# Designing a minibinder against an HTH-like domain-containing protein

The target is an HTH-like domain-containing protein from Pseudomonadota.

Target sequence: MPTKARKTWAQQLQQNYSVTIAMSCAIVGLSRCAYYYQPKLQDDSVMVSVLNAITDQHLRWGFPKYFNRIKKLGYQWNHKRVYRVYCELKLHLRVKRKKRIPPL

Starting minibinder: SNAFERLYNALDDDDYGSKLLIRYIMRSIRSYRNGRMSRDMVITLLKLFIIGVSMRILDRPDYADLFKEVRRELEKILRRVQQ

This is the structural model for those sequences.
């Protein structure tokens, strides 16, 4: 059963039977992380391009300054989504050399 | 030894979701028997637990026989509560 269907069912259990989120997830076989995961609303390729361009110009900025610049450019991506991509770029692009296989 | 404990002890340590389901099952039955949960609520939960276990029979063929024992025990308890 796909994860999206399990999430929908867990939400229905919670709404229809007054069971907790934790119990609903245990019943349907879904982790709490997967329950709260929100799929991408937009293709992240644009966000990656924008973050790379800003970081190339402002290497010493922290994340709040990058996020404020993104908002000033007119993008309406939420803070949590931008932060996730920001972290992935640091982890995927520079950690230890290129890896071709699953992590340990 | 009961079916719930046998399955709990047999499951891999990293299958937290299935172990958590078994713990909710045992806790709910205990709460009903101790008078802390209504008859209607435990009937509802038992039906949901049977569904959750049945999904695992399909998803975990390596443990299917133990999950089937748990389902049979849940069905037995449900019938007794509904009497």

All structures and effects on binding described here are computed, and none has been checked by experiment.

## The patch around target Met23, Ala26 and Ile27

Tyr24, in the binder's helix 2, rests against target Ala22, Met23 and Ala26. Is the effect on affinity of changing tyrosine 24 to aspartate positive, negative or null?

Negative, by prediction. The candidate has no reliable bound model, so the starting design remains the running best. In this setting, a short, charged side chain probably covers the nonpolar patch less well than an aromatic ring.

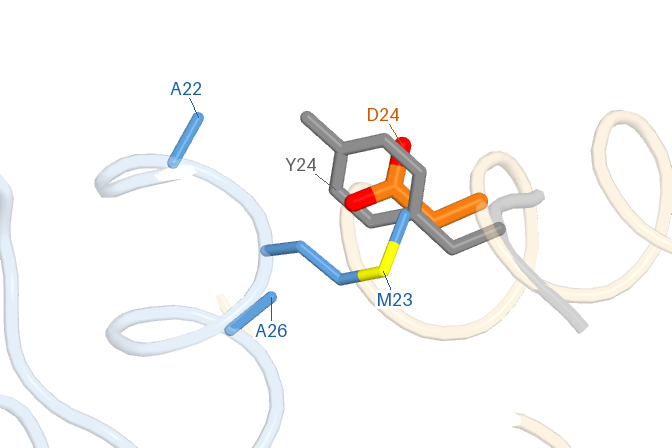
Tyrosine 24 to aspartate beside target Ala22, Met23 and Ala26, with the old side chain gray, the new one orange and the target's residues blue. Throughout, dashed lines are the polar contacts of just the one model drawn; the text follows the consensus of the predictions, so the two can differ.

In helix 3, binder Leu48 lies against target Tyr17 and Ile27. Would leucine 48 to valine make a stronger or a weaker candidate?

Weaker, the modelling suggests, and no convincing complex emerges. Valine is shorter and less suited to a helix, so it may fail to bridge the two target side chains. Leu48 stays.

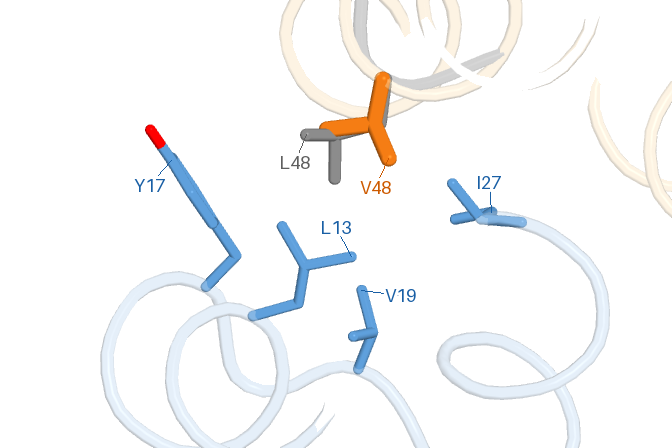
Leucine 48 to valine, laid onto the earlier pose, with target Leu13, Tyr17, Val19 and Ile27.

The next candidate changes leucine 20 to glutamate, threonine 44 to methionine, glycine 52 to alanine and arginine 56 to tyrosine. Leu20 contacts target Ala26, Thr44 contacts Tyr17, Gly52 grazes Ile27, and Arg56 hydrogen-bonds to the backbone of Ala26 and Ile27. Is it true that these edits would impair recognition?

True, recognition is predicted to suffer, and the set is dropped. The candidate's placement is uncertain. Losing the arginine's hydrogen bonds is a plausible cause, but the four edits cannot be separated here.

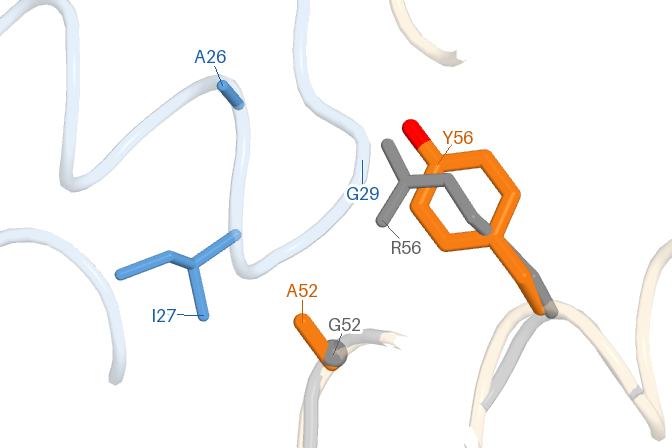
Arginine 56 to tyrosine and glycine 52 to alanine, laid onto the earlier pose, with target Ala26, Ile27 and Gly29.

Binder Gly17, in helix 2, only brushes target Ala26. What is the binding verdict on glycine 17 to valine?

Very favorable: predicted binding is much stronger, and this becomes the running best. Val17 settles against target Gly29, Leu30 and Ser31, although binder Leu20 eases away from Ala26. The valine probably fills space that glycine leaves empty beside this target loop, and may also stiffen the helix.

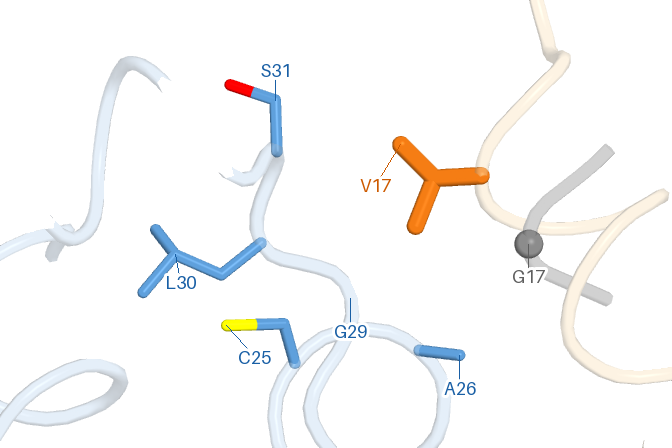
Glycine 17 to valine, with target Cys25, Ala26, Gly29, Leu30 and Ser31.

Binder Phe49, in helix 3, covers target Met23 and Ile27. Is the effect of phenylalanine 49 to histidine positive, negative or null?

Strongly negative in the prediction, which finds no dependable binding arrangement. A smaller, more polar ring may match these hydrophobic partners poorly, at least with its present neighbors. The edit is set aside.

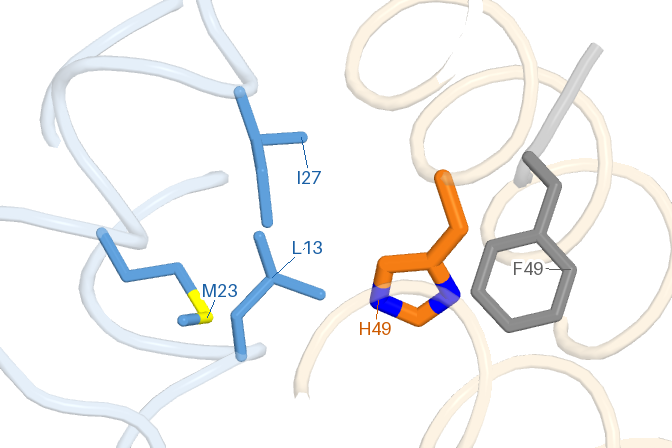
Phenylalanine 49 to histidine, with target Leu13, Met23 and Ile27.

Now leucine 20 to glutamate, tyrosine 24 to aspartate, phenylalanine 49 to histidine and aspartate 59 to glutamate come together. Leu20 just reaches target Ala26, Tyr24 covers Ala22, Met23 and Ala26, Phe49 covers Met23 and Ile27, and Asp59 forms a salt bridge with Arg6. Would this candidate be stronger or weaker?

Stronger, according to the prediction, and all four edits enter the running best. Glu20 lies against Ala26, Asp24 only skims the tyrosine's former partners, His49 keeps Met23, and Glu59 preserves the salt bridge. Binder Met55 loses target Met1.

These contacts do not explain the gain, and no single edit can take the credit. Asp24 and His49 each fared badly alone, so their effects appear to depend on the surrounding sequence.

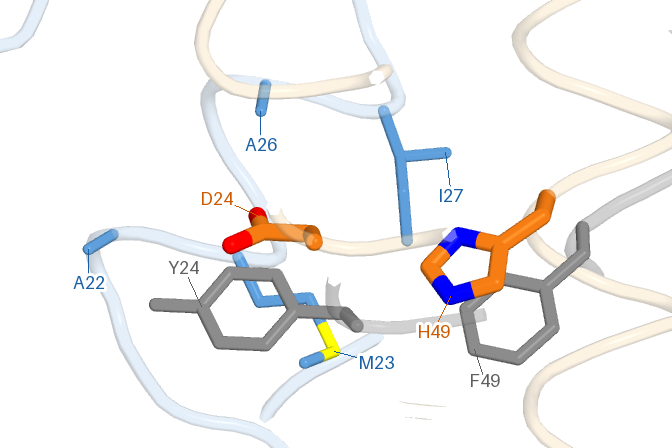
Tyrosine 24 to aspartate and phenylalanine 49 to histidine, with target Ala22, Met23, Ala26 and Ile27.

## Helix 3 and its neighbors in helix 2

Binder Arg56 still hydrogen-bonds to the backbone of target Ala26 and Ile27. Is it true that arginine 56 to tyrosine, on its own, would impair recognition?

True, and the predicted damage is large, with no trustworthy complex. Arginine can donate several hydrogen bonds to the carbonyls exposed at the end of a helix, where its positive charge is also welcome. Tyrosine probably cannot fill that role, and Arg56 stays.

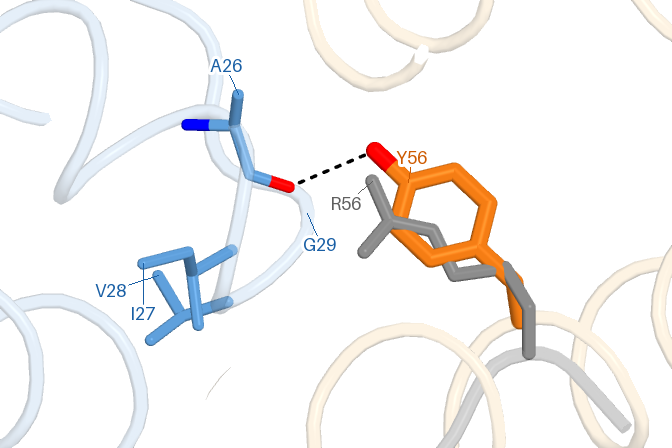
Arginine 56 to tyrosine, with target Ala26, Ile27, Val28 and Gly29.

Binder His49 leans on target Met23. What is the verdict on histidine 49 to asparagine?

Very unfavorable: binding is expected to be much weaker, and the binder has no settled position. Both residues that have worked here, phenylalanine and histidine, offer methionine a ring, which asparagine lacks. His49 is kept.

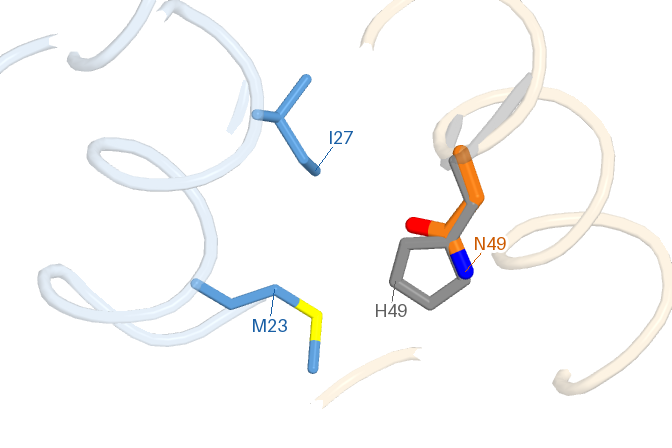
Histidine 49 to asparagine, laid onto the earlier pose, with target Met23 and Ile27.

Consider leucine 21 to isoleucine, arginine 23 to glutamine, aspartate 24 to glutamate and methionine 55 to phenylalanine. Leu21 contacts target Ala26 and Ile27, Arg23 has no lasting partner, Asp24 skims Ala22, Met23 and Ala26, and Met55 contacts Trp9 and Val28. Is the combined effect positive, negative or null?

Negative, as modelled, so none is adopted. Glu24 sits more snugly on the aspartate's partners, Phe55 keeps Trp9 but trades Val28 for Met1, and Gln23 remains free. Binder Leu48 gains target Leu13, and Glu59 hydrogen-bonds to the backbone of Met1.

However, Ile21 loses Ile27, Glu20 loses Ala26, and Arg56 gives up its backbone hydrogen bonds. These central losses may outweigh the gains, though the responsible edit is unclear.

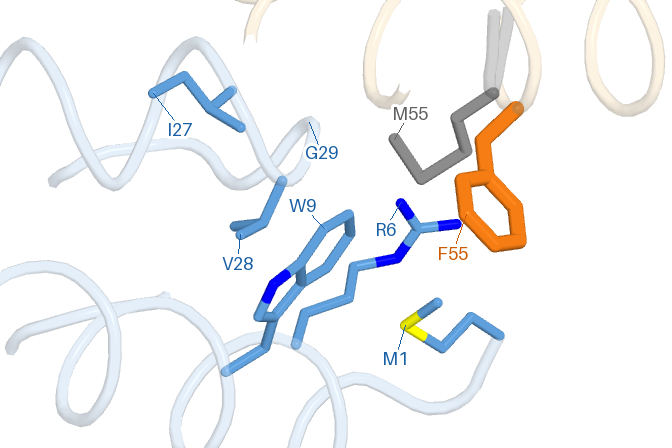
Methionine 55 to phenylalanine, with target Met1, Arg6, Trp9, Ile27, Val28 and Gly29.

In the running best, binder Leu21 spans target Ala26 and Ile27. Would leucine 21 to isoleucine alone give a stronger or a weaker candidate?

Much weaker, by prediction, with no credible bound structure. The two residues are equally large and similarly hydrophobic, so shape probably matters: isoleucine branches closer to the backbone. Leu21 stays.

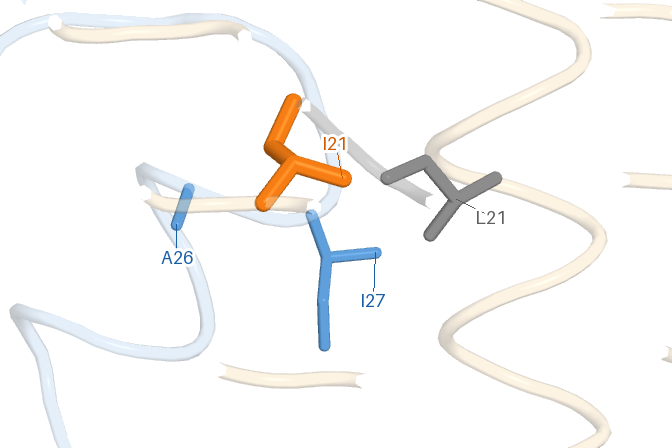
Leucine 21 to isoleucine, with target Ala26 and Ile27.

Binder Met41, in helix 3, makes only glancing contact with target Tyr17. Is it true that methionine 41 to arginine would impair recognition?

Not true; recognition is predicted to improve, and Arg41 joins the running best. It hydrogen-bonds to the backbone of target Tyr17 and Ser18. As at position 56, a long donor side chain seems to suit exposed carbonyls, which methionine cannot engage in this way.

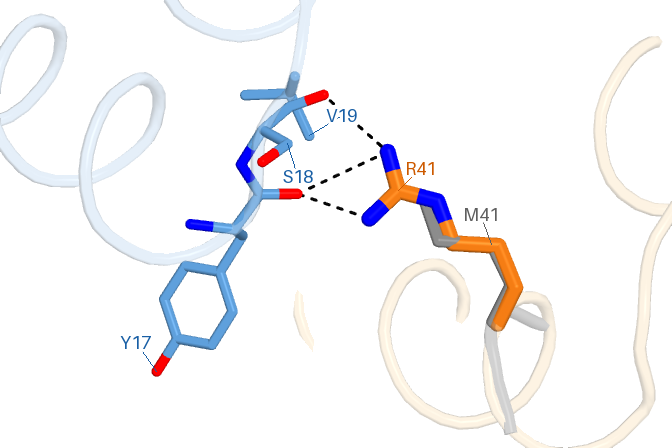
Methionine 41 to arginine, with target Tyr17, Ser18 and Val19.

Binder Leu21 still lies across target Ala26 and Ile27. What is the verdict on leucine 21 to glutamate?

Unfavorable: predicted binding is weaker, and leucine is retained. Glu21 keeps Ala26 but loses Ile27, while binder Glu20 and Arg56 both let go of Ala26. New contacts from binder Asp24 to Ala26, Leu48 to Leu13 and His49 to Ile27 apparently do not compensate. Isoleucine also fared badly here, so the site seems to favor leucine's shape and not just its nonpolar character.

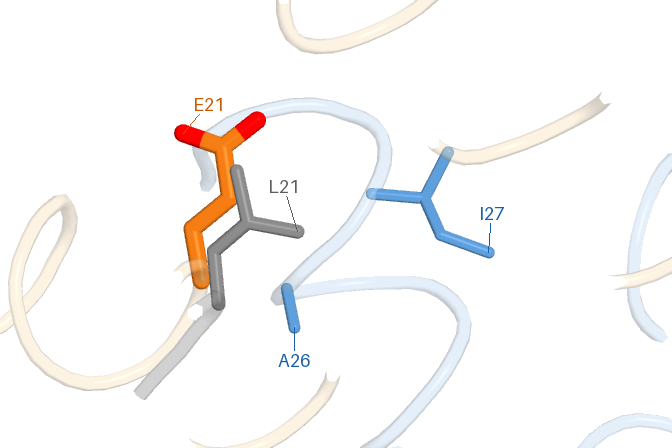
Leucine 21 to glutamate, with target Ala26 and Ile27.

## Around target Met23 and along the edges

Binder Asp24 now rests on target Met23. Is the effect of aspartate 24 to methionine positive, negative or null?

About null, in the prediction, so Asp24 stays. Met24 reaches Ala22, Met23 and Ala26, but binder Glu20 loses Ala26, Leu21 loses Ile27 and Leu45 loses Met23. The gains and losses may simply cancel.

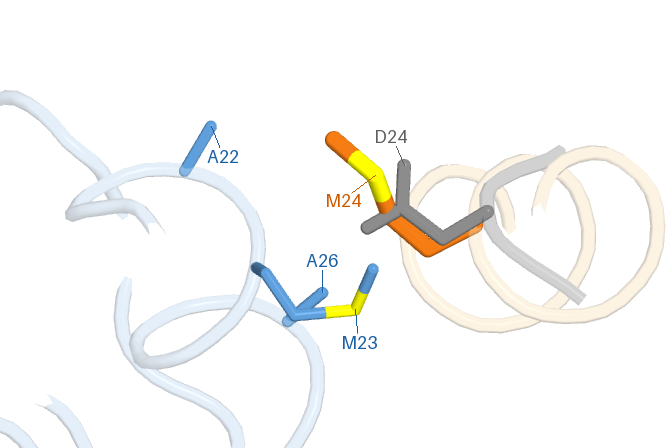
Aspartate 24 to methionine, with target Ala22, Met23 and Ala26.

Binder Leu45, in helix 3, also contacts target Met23. Would leucine 45 to tryptophan make a stronger or a weaker candidate?

Far weaker, the computation suggests, and the edit is rejected. Trp45 keeps Met23 and adds Val19, but binder Arg41 loses its hydrogen bonds to Tyr17 and Ser18. The bulky ring probably crowds out the arginine, which sits one helical turn away.

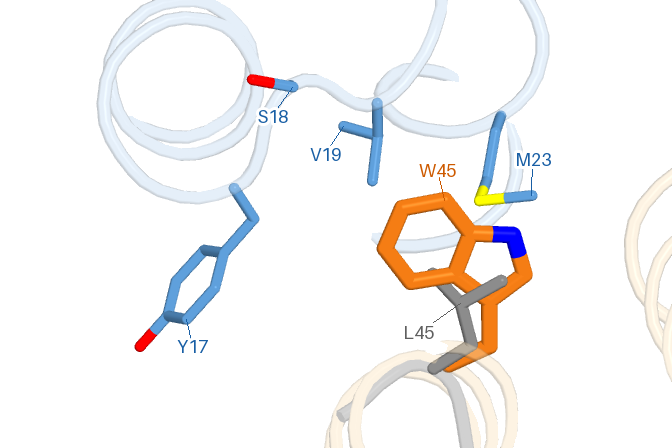
Leucine 45 to tryptophan, with target Tyr17, Ser18, Val19 and Met23.

Binder Arg33, in helix 2, grazes Leu104 at the target's C-terminus. Is it true that arginine 33 to phenylalanine would impair recognition?

Not true; predicted recognition stays about steady, and the running best is unchanged. Phe33 finds no consistent partner, which suggests that this position is too peripheral to matter much.

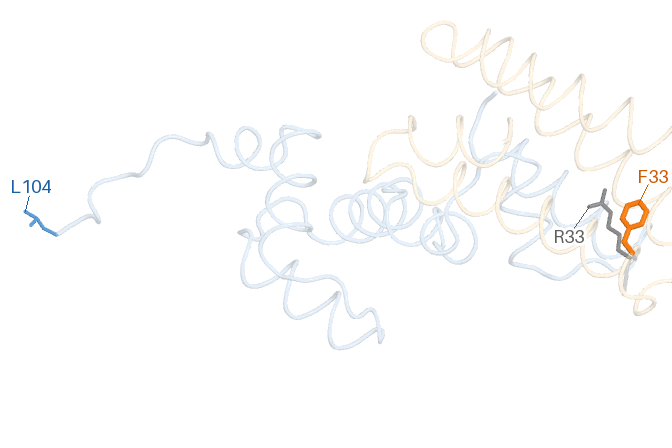
Arginine 33 to phenylalanine, with target Leu104.

Another candidate combines aspartate 13 to isoleucine, isoleucine 22 to arginine, arginine 30 to methionine and arginine 56 to glutamate. Asp13 sits in a binder loop with no regular target partner. Ile22 brushes target Ile101, Arg30 brushes Pro102 and Pro103, and Arg56 bonds to the backbone of Ala26 and Ile27. What is the verdict?

Very unfavorable: predicted binding is much weaker, no reliable complex forms, and the set is discarded. Glu56 is a natural suspect, since a carboxylate cannot donate hydrogen bonds to carbonyls, but the other edits may contribute.

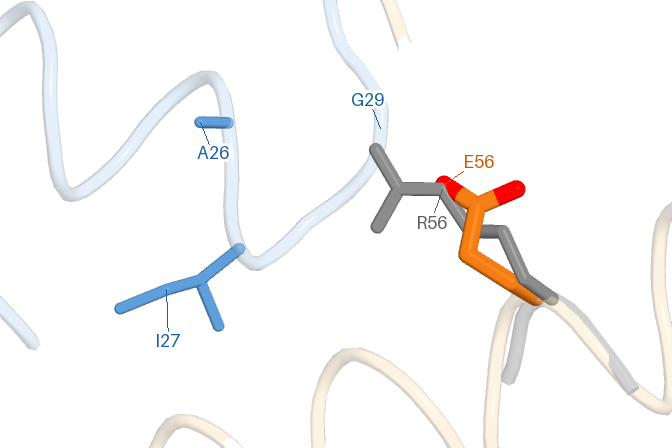
Arginine 56 to glutamate, laid onto the earlier pose, with target Ala26, Ile27 and Gly29.

Take tyrosine 16 to tryptophan, leucine 21 to valine, histidine 49 to arginine and methionine 55 to leucine. Tyr16 has no stable target contact, Leu21 spans target Ala26 and Ile27, His49 meets Met23, and Met55 meets Trp9. Is their joint effect positive, negative or null?

Strongly negative, by prediction, with the binder's placement unresolved, so none is kept. The result fits the sensitivity already seen at positions 21 and 49, without isolating either.

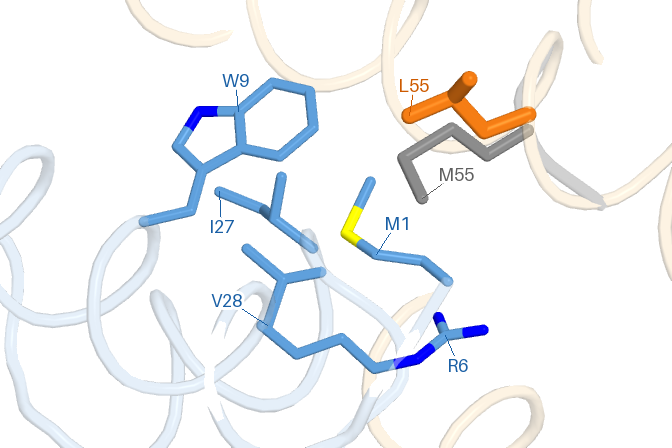
Methionine 55 to leucine, laid onto the earlier pose, with target Met1, Arg6, Trp9, Ile27 and Val28.

## The whole interface

The best design overall carries Val17, Glu20, Asp24, Arg41, His49 and Glu59. It is predicted to bind far better than the starting design, and its interface is modelled with confidence.

Final sequence: SNAFERLYNALDDDDYVSKELIRDIMRSIRSYRNGRMSRDRVITLLKLHIIGVSMRILERPDYADLFKEVRRELEKILRRVQQ

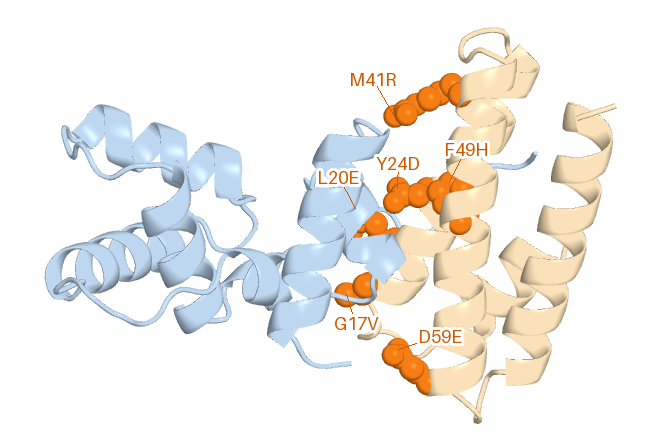
The final complex, with the target pale blue, the binder pale orange and the side chains that differ from the start as orange spheres.

The predictions favor a closely fitted, mostly nonpolar center over target Tyr17, Met23, Ala26 and Ile27. On the binder, this means leucines at 21, 45 and 48 and a ring at 49, where histidine works only alongside its companion edits. A compact hydrophobic residue at 17, here valine against target Gly29, Leu30 and Ser31, gives the largest predicted gain.

Around that center, the predictions favor two arginines that hydrogen-bond to the target's backbone: Arg41 to Tyr17 and Ser18, and Arg56 to Ala26 and Ile27. An acidic residue at 59 pairs with target Arg6, while binder Ile51 and Met55 cover Trp9. Binder Phe4, Tyr8, Met26 and Ile29 meet the target's C-terminal tail in the final model, though no edit tests their importance.

Position 33 appears tolerant, and in the final setting 24 accepts either aspartate or methionine. The predictions argue against near-backbone branching or negative charge at 21, a shorter side chain at 48, extra bulk at 45, removing the ring at 49 and replacing Arg56. Above all, they disfavor added packing that comes at the cost of the arginines' backbone hydrogen bonds.